The target is an HTH araC/xylS-type domain-containing protein from Lactobacillaceae.

Target sequence: MASIKTVNSNYQLKESDFIGLRRNDLSSSPNCSSEFHIRFIVSHDFAELTLVGKYVALSPDDIVMVSSAQPINIINRGAPVKLSVFSERLHAPTPLNLVVVGDNPMVHDLMNAGERTLRFIVYRQLRNQITQRYFDLLTELERQDLQDVFIDYQREMTVGLLMTELLRHHEERISITDSYFPGKNIRHVNADTQSGMIFTYLVAHNADATLKETACYFGYDKNYFSRLCRRLFNKSFSEQLTFIRIELAKRMLAFSNKRIEQIAAELGYKNNSSFFTAFKREVAITPNDYREQHGYRLAHQHINDN

Starting minibinder: MEDPRKIHEKYKNMPQEEKVRFILSGAFFKQAAEESTDKELKKEFLKLAIIEYSKGAPEELFDIIEELEKELEELN

Predicted complex (target, then binder):
Amino acid sequence: MASIKTVNSNYQLKESDFIGLRRNDLSSSPNCSSEFHIRFIVSHDFAELTLVGKYVALSPDDIVMVSSAQPINIINRGAPVKLSVFSERLHAPTPLNLVVVGDNPMVHDLMNAGERTLRFIVYRQLRNQITQRYFDLLTELERQDLQDVFIDYQREMTVGLLMTELLRHHEERISITDSYFPGKNIRHVNADTQSGMIFTYLVAHNADATLKETACYFGYDKNYFSRLCRRLFNKSFSEQLTFIRIELAKRMLAFSNKRIEQIAAELGYKNNSSFFTAFKREVAITPNDYREQHGYRLAHQHINDN
Amino acid sequence: MEDPRKIHEKYKNMPQEEKVRFILSGAFFKQAAEESTDKELKKEFLKLAIIEYSKGAPEELFDIIEELEKELEELN
């Protein structure tokens, strides 16, 4: 059982609290980014805490998830509270951990914490026993021989399963400070729906969409999302965005009298040369030639793009 | 104006290539609405954008359509 701690005024989560450290797969230099340091704080009482300079109120069984290897001070602002604390390292050596780590929006958000400020996520009112059963299992595994490689593996897998259960609820049961959350979670839908959702987003944000922002919107790691786009579209993210911009440019050329410079600017091109190059590459003729061939149709059929 | 969800139901089984056309058309009309200085023309472009997005967008992204409906209502 992870120790229940009674916190009267101040408590520090230390670096030495991490359990199941595998110091080295020898691919790991000190700068290896395959490790993730996750802490879970489960409140057993109503609590009023300061975490990382932020006030947070917890109800019993609320879960705080934070990513940091650094010491974290917990300042209790109210009556004494009982907390359970789990400090885990995740490596990416297993297929399940790679799936959880690689495309888990909560881990993606926590991985960015080291670039800015320490972040935490609060899960509130999870009305199921699945997370509790995983925490109970982690507690039992901590009682076992921590040098046992099979026990160590089971702990890593259990943390991965816990995080997938938290991910299932991230849109409904979270309260966060200073954290990114995805606008839409698309992991549970089929590939055609994923493609349609990403395409629709890119069309709506055609002028300013970036790989990083789009990946964040859908709750993916940027590198994973780049590979996902290649699988779904059979082209890179940038190539898909260019396709969308040029298709919109065709419509603007045919159905409006806008100057070509205005069209390029509205579609996010910083200069006309970039637009002309992209348009000719995709359409095989210049924007002016395209307008000349199709523009009269707009004068007679401005209303409809059938 | 017809309910976006009823429009979507009529078109949800269309080939993916047709859904792509509808989404692109929706974005074109949205941009045309943003640039219109004539209030009545802007309303018509917003209606067309809503219709075209409703045909092609996955139901999971209908919040895009809901924002357009709010813009249209604000012009009334």
């Amino acid at each position: 059982m992870a120790s229940i701690k009674t916190v009267n005024s101040n408590y520090q989560l230390k670096e030495s609290d991490f359990i199941g450290l595998r110091r080295n797969d020898l691919s790991s230099s000190p700068n290896c980014s395959s490790e993730f340091h996750i802490r879970f704080i489960v409140s057993h009482d109503f609590a009023e805490l300061t975490l990382v300079g932020k006030y947070v109120a917890l109800s019993p069984d609320d879960i705080v998830m934070v990513s940091s290897a650094q010491p974290i001070n917990i300042i209790n602002r109210g009556a004494p509270v009982k907390l359970s604390v789990f400090s885990e390292r995740l490596h990416a050596p297993t297929p399940l951990n790679l799936v959880v780590v690689g495309d888990n929006p909560m881990v993606h958000d926590l991985m960015n914490a080291g670039e800015r400020t320490l972040r935490f996520i609060v899960y509130r009112q999870l009305r199921n026993q699945i997370t509790q059963r995983y925490f109970d299992l982690l507690t039992e595994l901590e009682r076992q021989d921590l040098q046992d490689v099979f026990i160590d593996y089971q702990r890593e897998m259990t943390v991965g399963l816990l995080m997938t259960e938290l991910l299932r609820h991230h849109e409904e049961r979270i309260s966060i400070t200073d954290s990114y959350f995805p606008g839409k979670n698309i992991r549970h839908v089929n590939a055609d729906t994923q493609s349609g959702m990403i395409f629709t987003y890119l069309v709506a944000h055609n002028a300013d969409a970036t790989l990083k922002e789009t990946a964040c919107y859908f709750g993916y790691d940027k590198n994973y999302f780049s590979r996902l786009c290649r699988r779904l579209f059979n082209k890179s993210f940038s190539e898909q965005l260019t396709f969308i911009r040029i298709e919109l440019a065709k419509r603007m050329l045919a159905f409006s009298n806008k100057r070509i410079e205005q069209i390029a600017a509205e579609l996010g091109y910083k200069n006309n040369s970039s637009f002309f190059t992209a348009f000719k590459r995709e359409v095989a003729i210049t924007p002016n030639d395209y307008r000349e061939q199709h523009g009269y149709r707009l004068a007679h059929q401005h209303i409809n793009d059938n | 104006m017809e309910d976006p969800r009823k429009i979507h139901e009529k078109y949800k089984n269309m080939p993916q290539e047709e859904k792509v056309r509808f989404i692109l058309s929706g974005a074109f009309f949205k941009q045309a609405a943003e640039e219109s200085t004539d209030k009545e023309l802007k309303k018509e472009f917003l209606k067309l954008a809503i219709i075209e997005y409703s045909k092609g967008a996955p139901e999971e992204l209908f919040d895009i359509i809901e924002e357009l409906e709010k813009e249209l209502e604000e012009l009334n």

All structures and effects on binding described here are computed predictions, not measurements.

Problem: What does the binder mutation Arg21Tyr, in helix 2, do to the starting design?

Solution: The variant ranks better and becomes the incumbent, the design that further mutations build on and are compared with. Arg21 only grazes target Arg251, whereas Tyr21 rests against target Phe243. Pairing aromatic rings and removing a positive charge near an arginine may both help, although binder Leu24 loses contact with target Arg251.

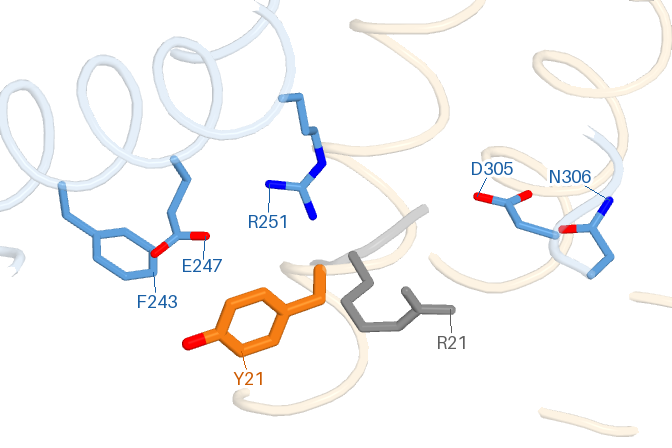
Arg21Tyr, old side chain gray and new orange, with target residues including Phe243, Glu247 and Arg251 in blue. Only one of the repeated predictions is pictured each time, with dashes for its possible hydrogen bonds; some don't hold up in repeat predictions, and the text doesn't count them.

Problem: How does Glu35Gly, further along helix 2, fare?

Solution: It is expected to hurt, and the incumbent stays. Glu35 forms a salt bridge with target Lys258, despite lying near target Glu266; glycine makes no lasting contact. Binder Tyr21 also leaves target Phe243, and new packing elsewhere apparently fails to compensate.

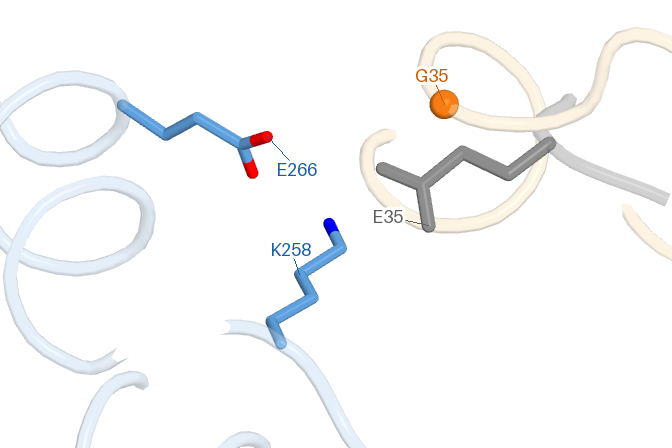
Glu35Gly with target Lys258 and Glu266.

Problem: What follows from Phe28Tyr + Leu48Asn + Glu60Val, in helix 2, helix 3 and a loop respectively?

Solution: This variant ranks worse and is dropped. Tyr28 keeps phenylalanine's contacts with target Arg251 and Phe255 but loses Met252. Val60 still meets target Met197, and position 48 stays off the interface. The added hydroxyl may suit a nonpolar patch poorly, but no single mutation can be blamed.

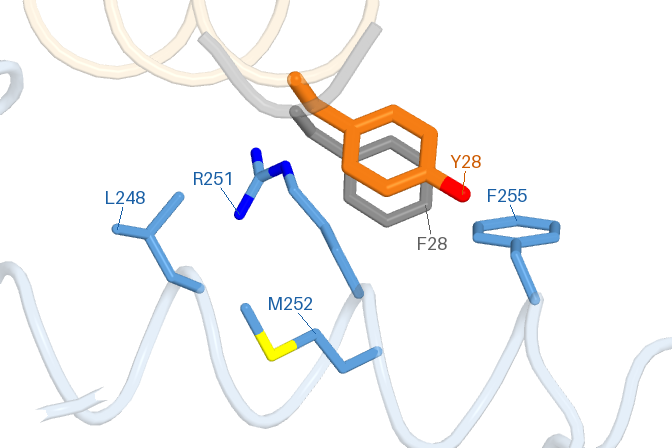
Phe28Tyr with target Leu248, Arg251, Met252 and Phe255.

Problem: What is the effect of the loop mutation Glu60Leu alone?

Solution: It is predicted to destabilize the complex greatly, so Glu60 stays. Glutamate lies against target Met197, but with leucine the binder cannot be placed reliably. Leucine ordinarily suits a methionine neighbor, so that contact does not explain the result.

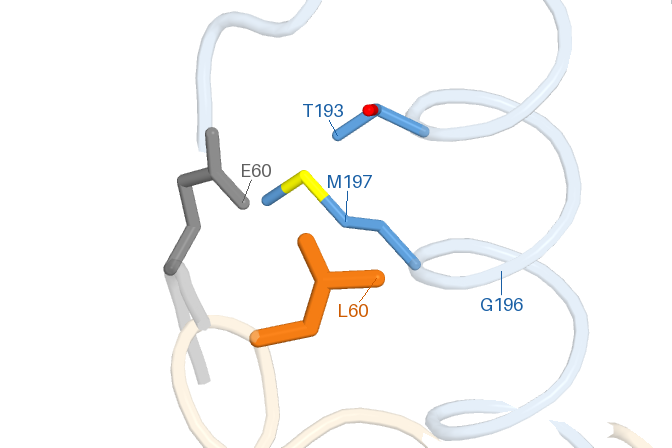
Glu60Leu, overlaid on the incumbent's pose, with target Thr193, Gly196 and Met197.

Problem: How does Ile23Lys + Ser25Pro + Phe45His, spanning helices 2 and 3, compare?

Solution: It ranks far worse and is discarded, with no dependable binding arrangement. In the incumbent, Ile23 contacts target Phe199, Thr200 and Val203, Ser25 brushes target Arg251, and Phe45 has no steady partner on the target. A charge on a largely nonpolar surface or a proline within a helix could each do harm, but neither is tested alone.

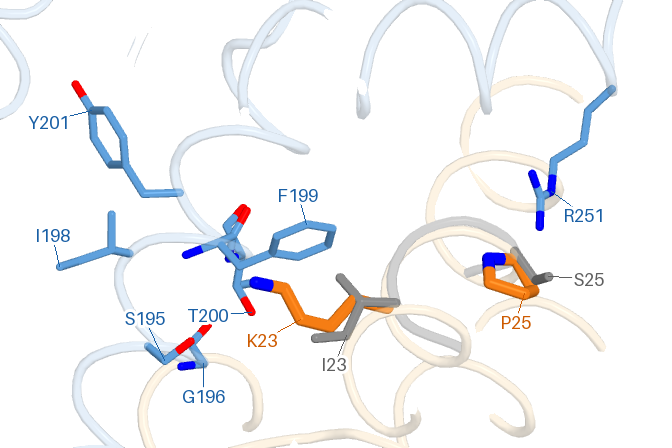
Ile23Lys + Ser25Pro, overlaid on the incumbent's pose, near target Phe199, Thr200 and Arg251.

Problem: What happens with Gln16Leu + Ile23Phe + Phe28Glu, all in helix 2?

Solution: The combination is expected to hurt badly and is not kept. No trustworthy pose emerges. Gln16 is peripheral, but Phe23 may crowd the site that isoleucine fills, and Glu28 replaces the ring lying against target Met252 and Phe255 with a charge. Their shares of the loss are unknown.

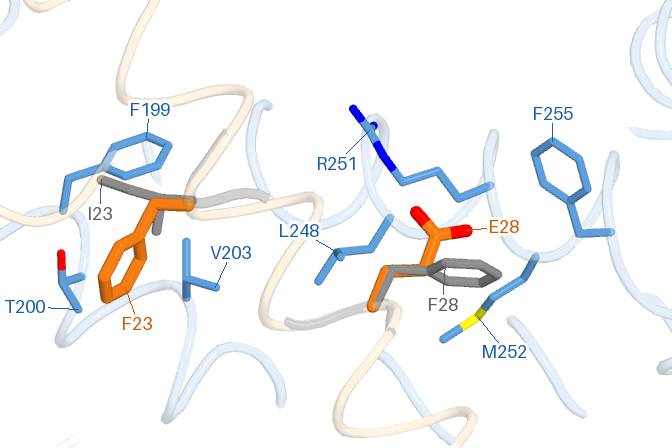
Ile23Phe + Phe28Glu, overlaid on the incumbent's pose, near target Phe199, Val203, Met252 and Phe255.

Problem: What does the isomer swap Leu24Ile do in helix 2?

Solution: It is predicted to stabilize the complex greatly and gives the new incumbent. Both side chains contact target Phe199, Glu247 and Leu248, but isoleucine trades target Ile244 for Phe243 and Arg251. Binder Val20 now also reaches target Phe243, and binder Ser25 hydrogen-bonds to target Arg251. Branching closer to the backbone seems to seat this stretch of helix more snugly.

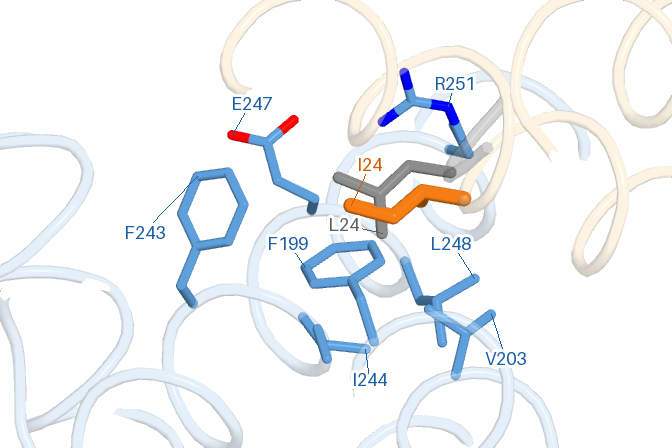
Leu24Ile with target Phe199, Phe243, Ile244, Glu247, Leu248 and Arg251.

Problem: Where does Phe45Tyr + Ala57Leu + Leu61Asn, in helix 3 and the following loop, rank?

Solution: It ranks better, and all three mutations carry forward. Leu57 reaches target Thr200, where alanine has no steady contact. Asn61 keeps target Thr200 but gives up Met197, binder Ile23 loses target Thr200, and position 45 remains off the interface. The added leucine packing is a plausible contributor, though this variant does not isolate it.

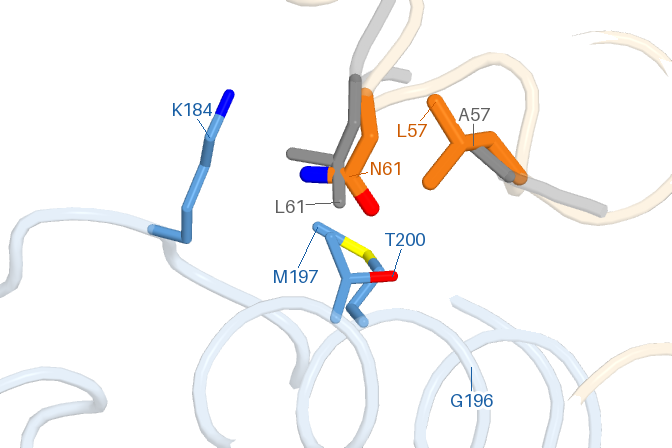
Ala57Leu + Leu61Asn with target Lys184, Gly196, Met197 and Thr200.

Problem: What comes of Leu57Gly in that loop?

Solution: The variant ranks far worse, so Leu57 remains. Glycine loses the packing against target Thr200, and a new hydrogen bond from binder Asn61 to that threonine does not make up for it. The side chain probably matters, and glycine may also loosen the loop.

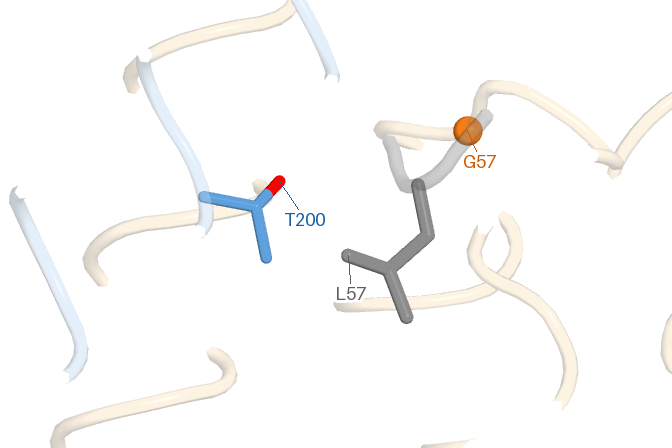
Leu57Gly with target Thr200.

Problem: How does the loop respond to Glu60Gln?

Solution: The ranking is essentially unchanged, and the incumbent keeps Glu60. Glutamine preserves the contact with target Met197 and adds a backbone hydrogen bond to target Lys184, without evident benefit. Taken with Glu60Leu, this suggests that polarity or shape matters here more than charge.

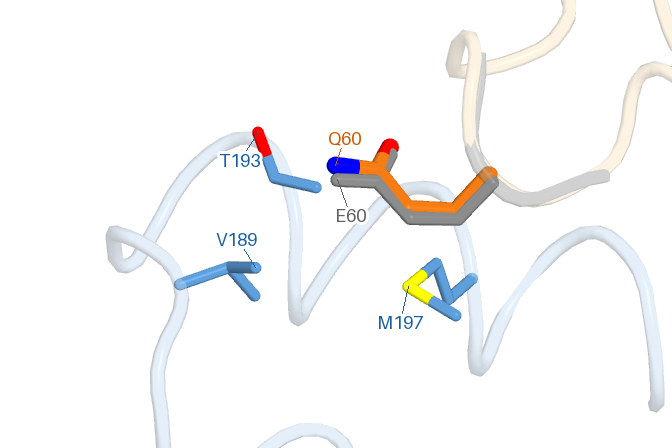
Glu60Gln with target Val189, Thr193 and Met197.

Problem: What does Gln16Leu, early in helix 2, do by itself?

Solution: It is expected neither to help nor to hurt appreciably, and is not adopted. Glutamine skims target Asp192, Ser195 and Gly196, while leucine settles against Ser195. This polar edge probably offers little reward for a nonpolar side chain.

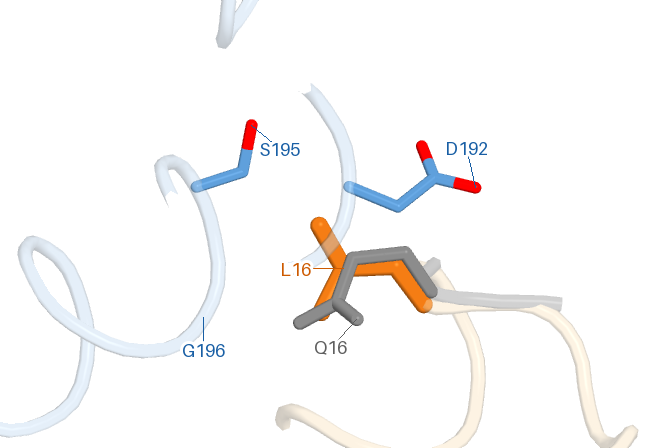
Gln16Leu with target Asp192, Ser195 and Gly196.

Problem: How does Phe28Leu in helix 2 affect the complex?

Solution: Strong destabilization is predicted, so Phe28 stays. Leucine keeps target Arg251 and Met252 and gains Leu248, but misses Phe255. Binder Ile23 and Ile24 also lose target Phe199, and binder Val20 loses target Phe243, suggesting that the ring helps position the whole helix.

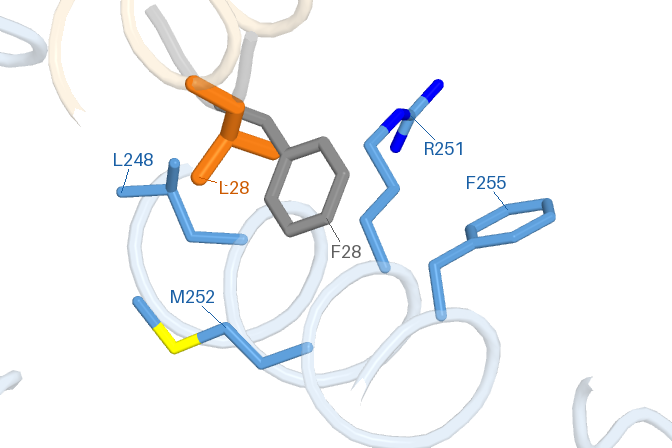
Phe28Leu with target Leu248, Arg251, Met252 and Phe255.

Problem: What is the outcome of Ile24Trp + Phe28Tyr + Asp63Phe, in helices 2 and 4?

Solution: The trio ranks far worse and is set aside, having no reliable placement. Tryptophan may be too bulky for the space Ile24 occupies among target Phe199, Phe243 and Leu248. Tyr28 could also contribute, as could replacing Asp63, which only lightly touches target Lys184.

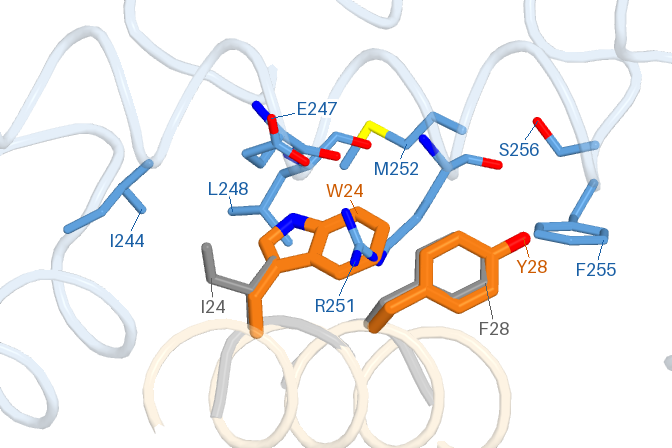
Ile24Trp + Phe28Tyr, overlaid on the incumbent's pose, near target Ile244, Leu248, Arg251 and Phe255.

Problem: What does Ile24His do as a single mutation?

Solution: It is expected to hurt severely, and Ile24 is retained. Isoleucine's broad contacts give way to an uncertain pose. A flat, polar ring is probably a poor match for the mostly hydrophobic site around target Phe199, Phe243 and Leu248.

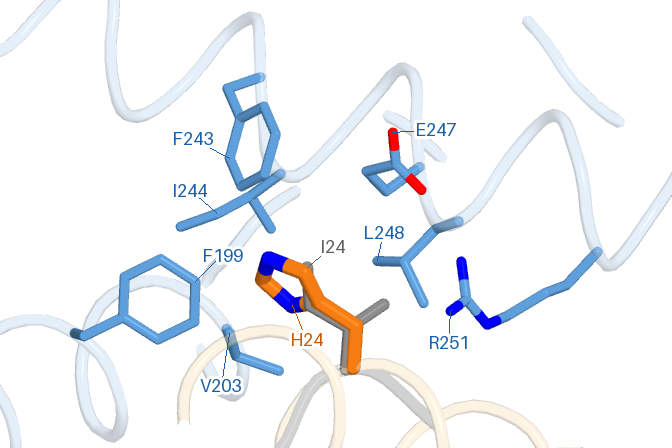
Ile24His, overlaid on the incumbent's pose, near target Phe199, Phe243, Glu247 and Leu248.

Problem: How does Phe28Ile compare with the incumbent?

Solution: It ranks worse and is not kept. Like leucine, isoleucine exchanges target Phe255 for Leu248. Binder Val20 leaves target Phe243 and binder Ser25 loses its hydrogen bond to target Arg251, although binder Asp63 gains a salt bridge to target Lys184. Hydrophobicity alone seems unable to replace the ring's reach.

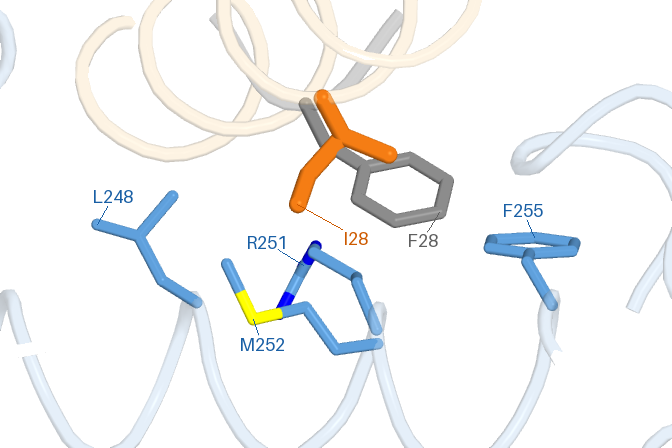
Phe28Ile with target Leu248, Arg251, Met252 and Phe255.

The best design overall carries Arg21Tyr + Leu24Ile + Phe45Tyr + Ala57Leu + Leu61Asn. It ranks far better than the start, and its interface is predicted with confidence.

Final sequence: MEDPRKIHEKYKNMPQEEKVYFIISGAFFKQAAEESTDKELKKEYLKLAIIEYSKGLPEENFDIIEELEKELEELN

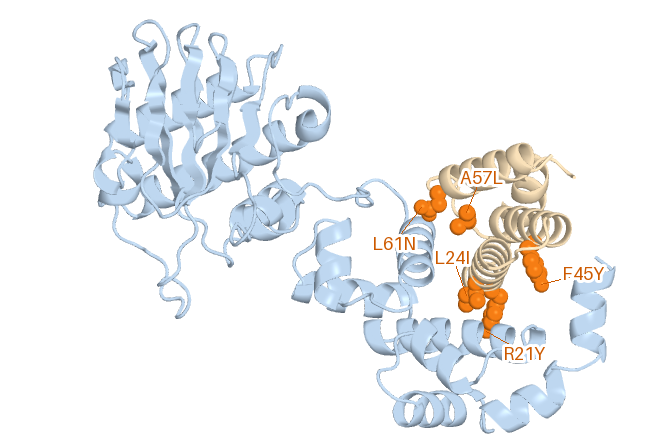
The final complex, target pale blue and binder pale orange, with side chains that differ from the start as orange spheres.

The predictions favor a binder whose helix 2 lays a closely fitted nonpolar face on the target. That means branched Val20, Ile23 and especially Ile24 around target Phe199, aromatic Tyr21 against target Phe243, and Phe28 reaching target Met252 and Phe255. Polar contacts flank this face: binder Ser25, Gln31 and Glu35 pair with target Arg251, Glu266 and Lys258 respectively. In the binder's loop, the favored choices are leucine at 57 against target Thr200 and glutamate or glutamine at 60 beside target Met197.

The predictions disfavor histidine at binder position 24, aliphatic replacements at 28, glycine at 35 or 57, and leucine at 60. Lysine or phenylalanine at 23, tryptophan at 24, proline at 25, and tyrosine or glutamate at 28 also look risky, though they are tested only in combinations.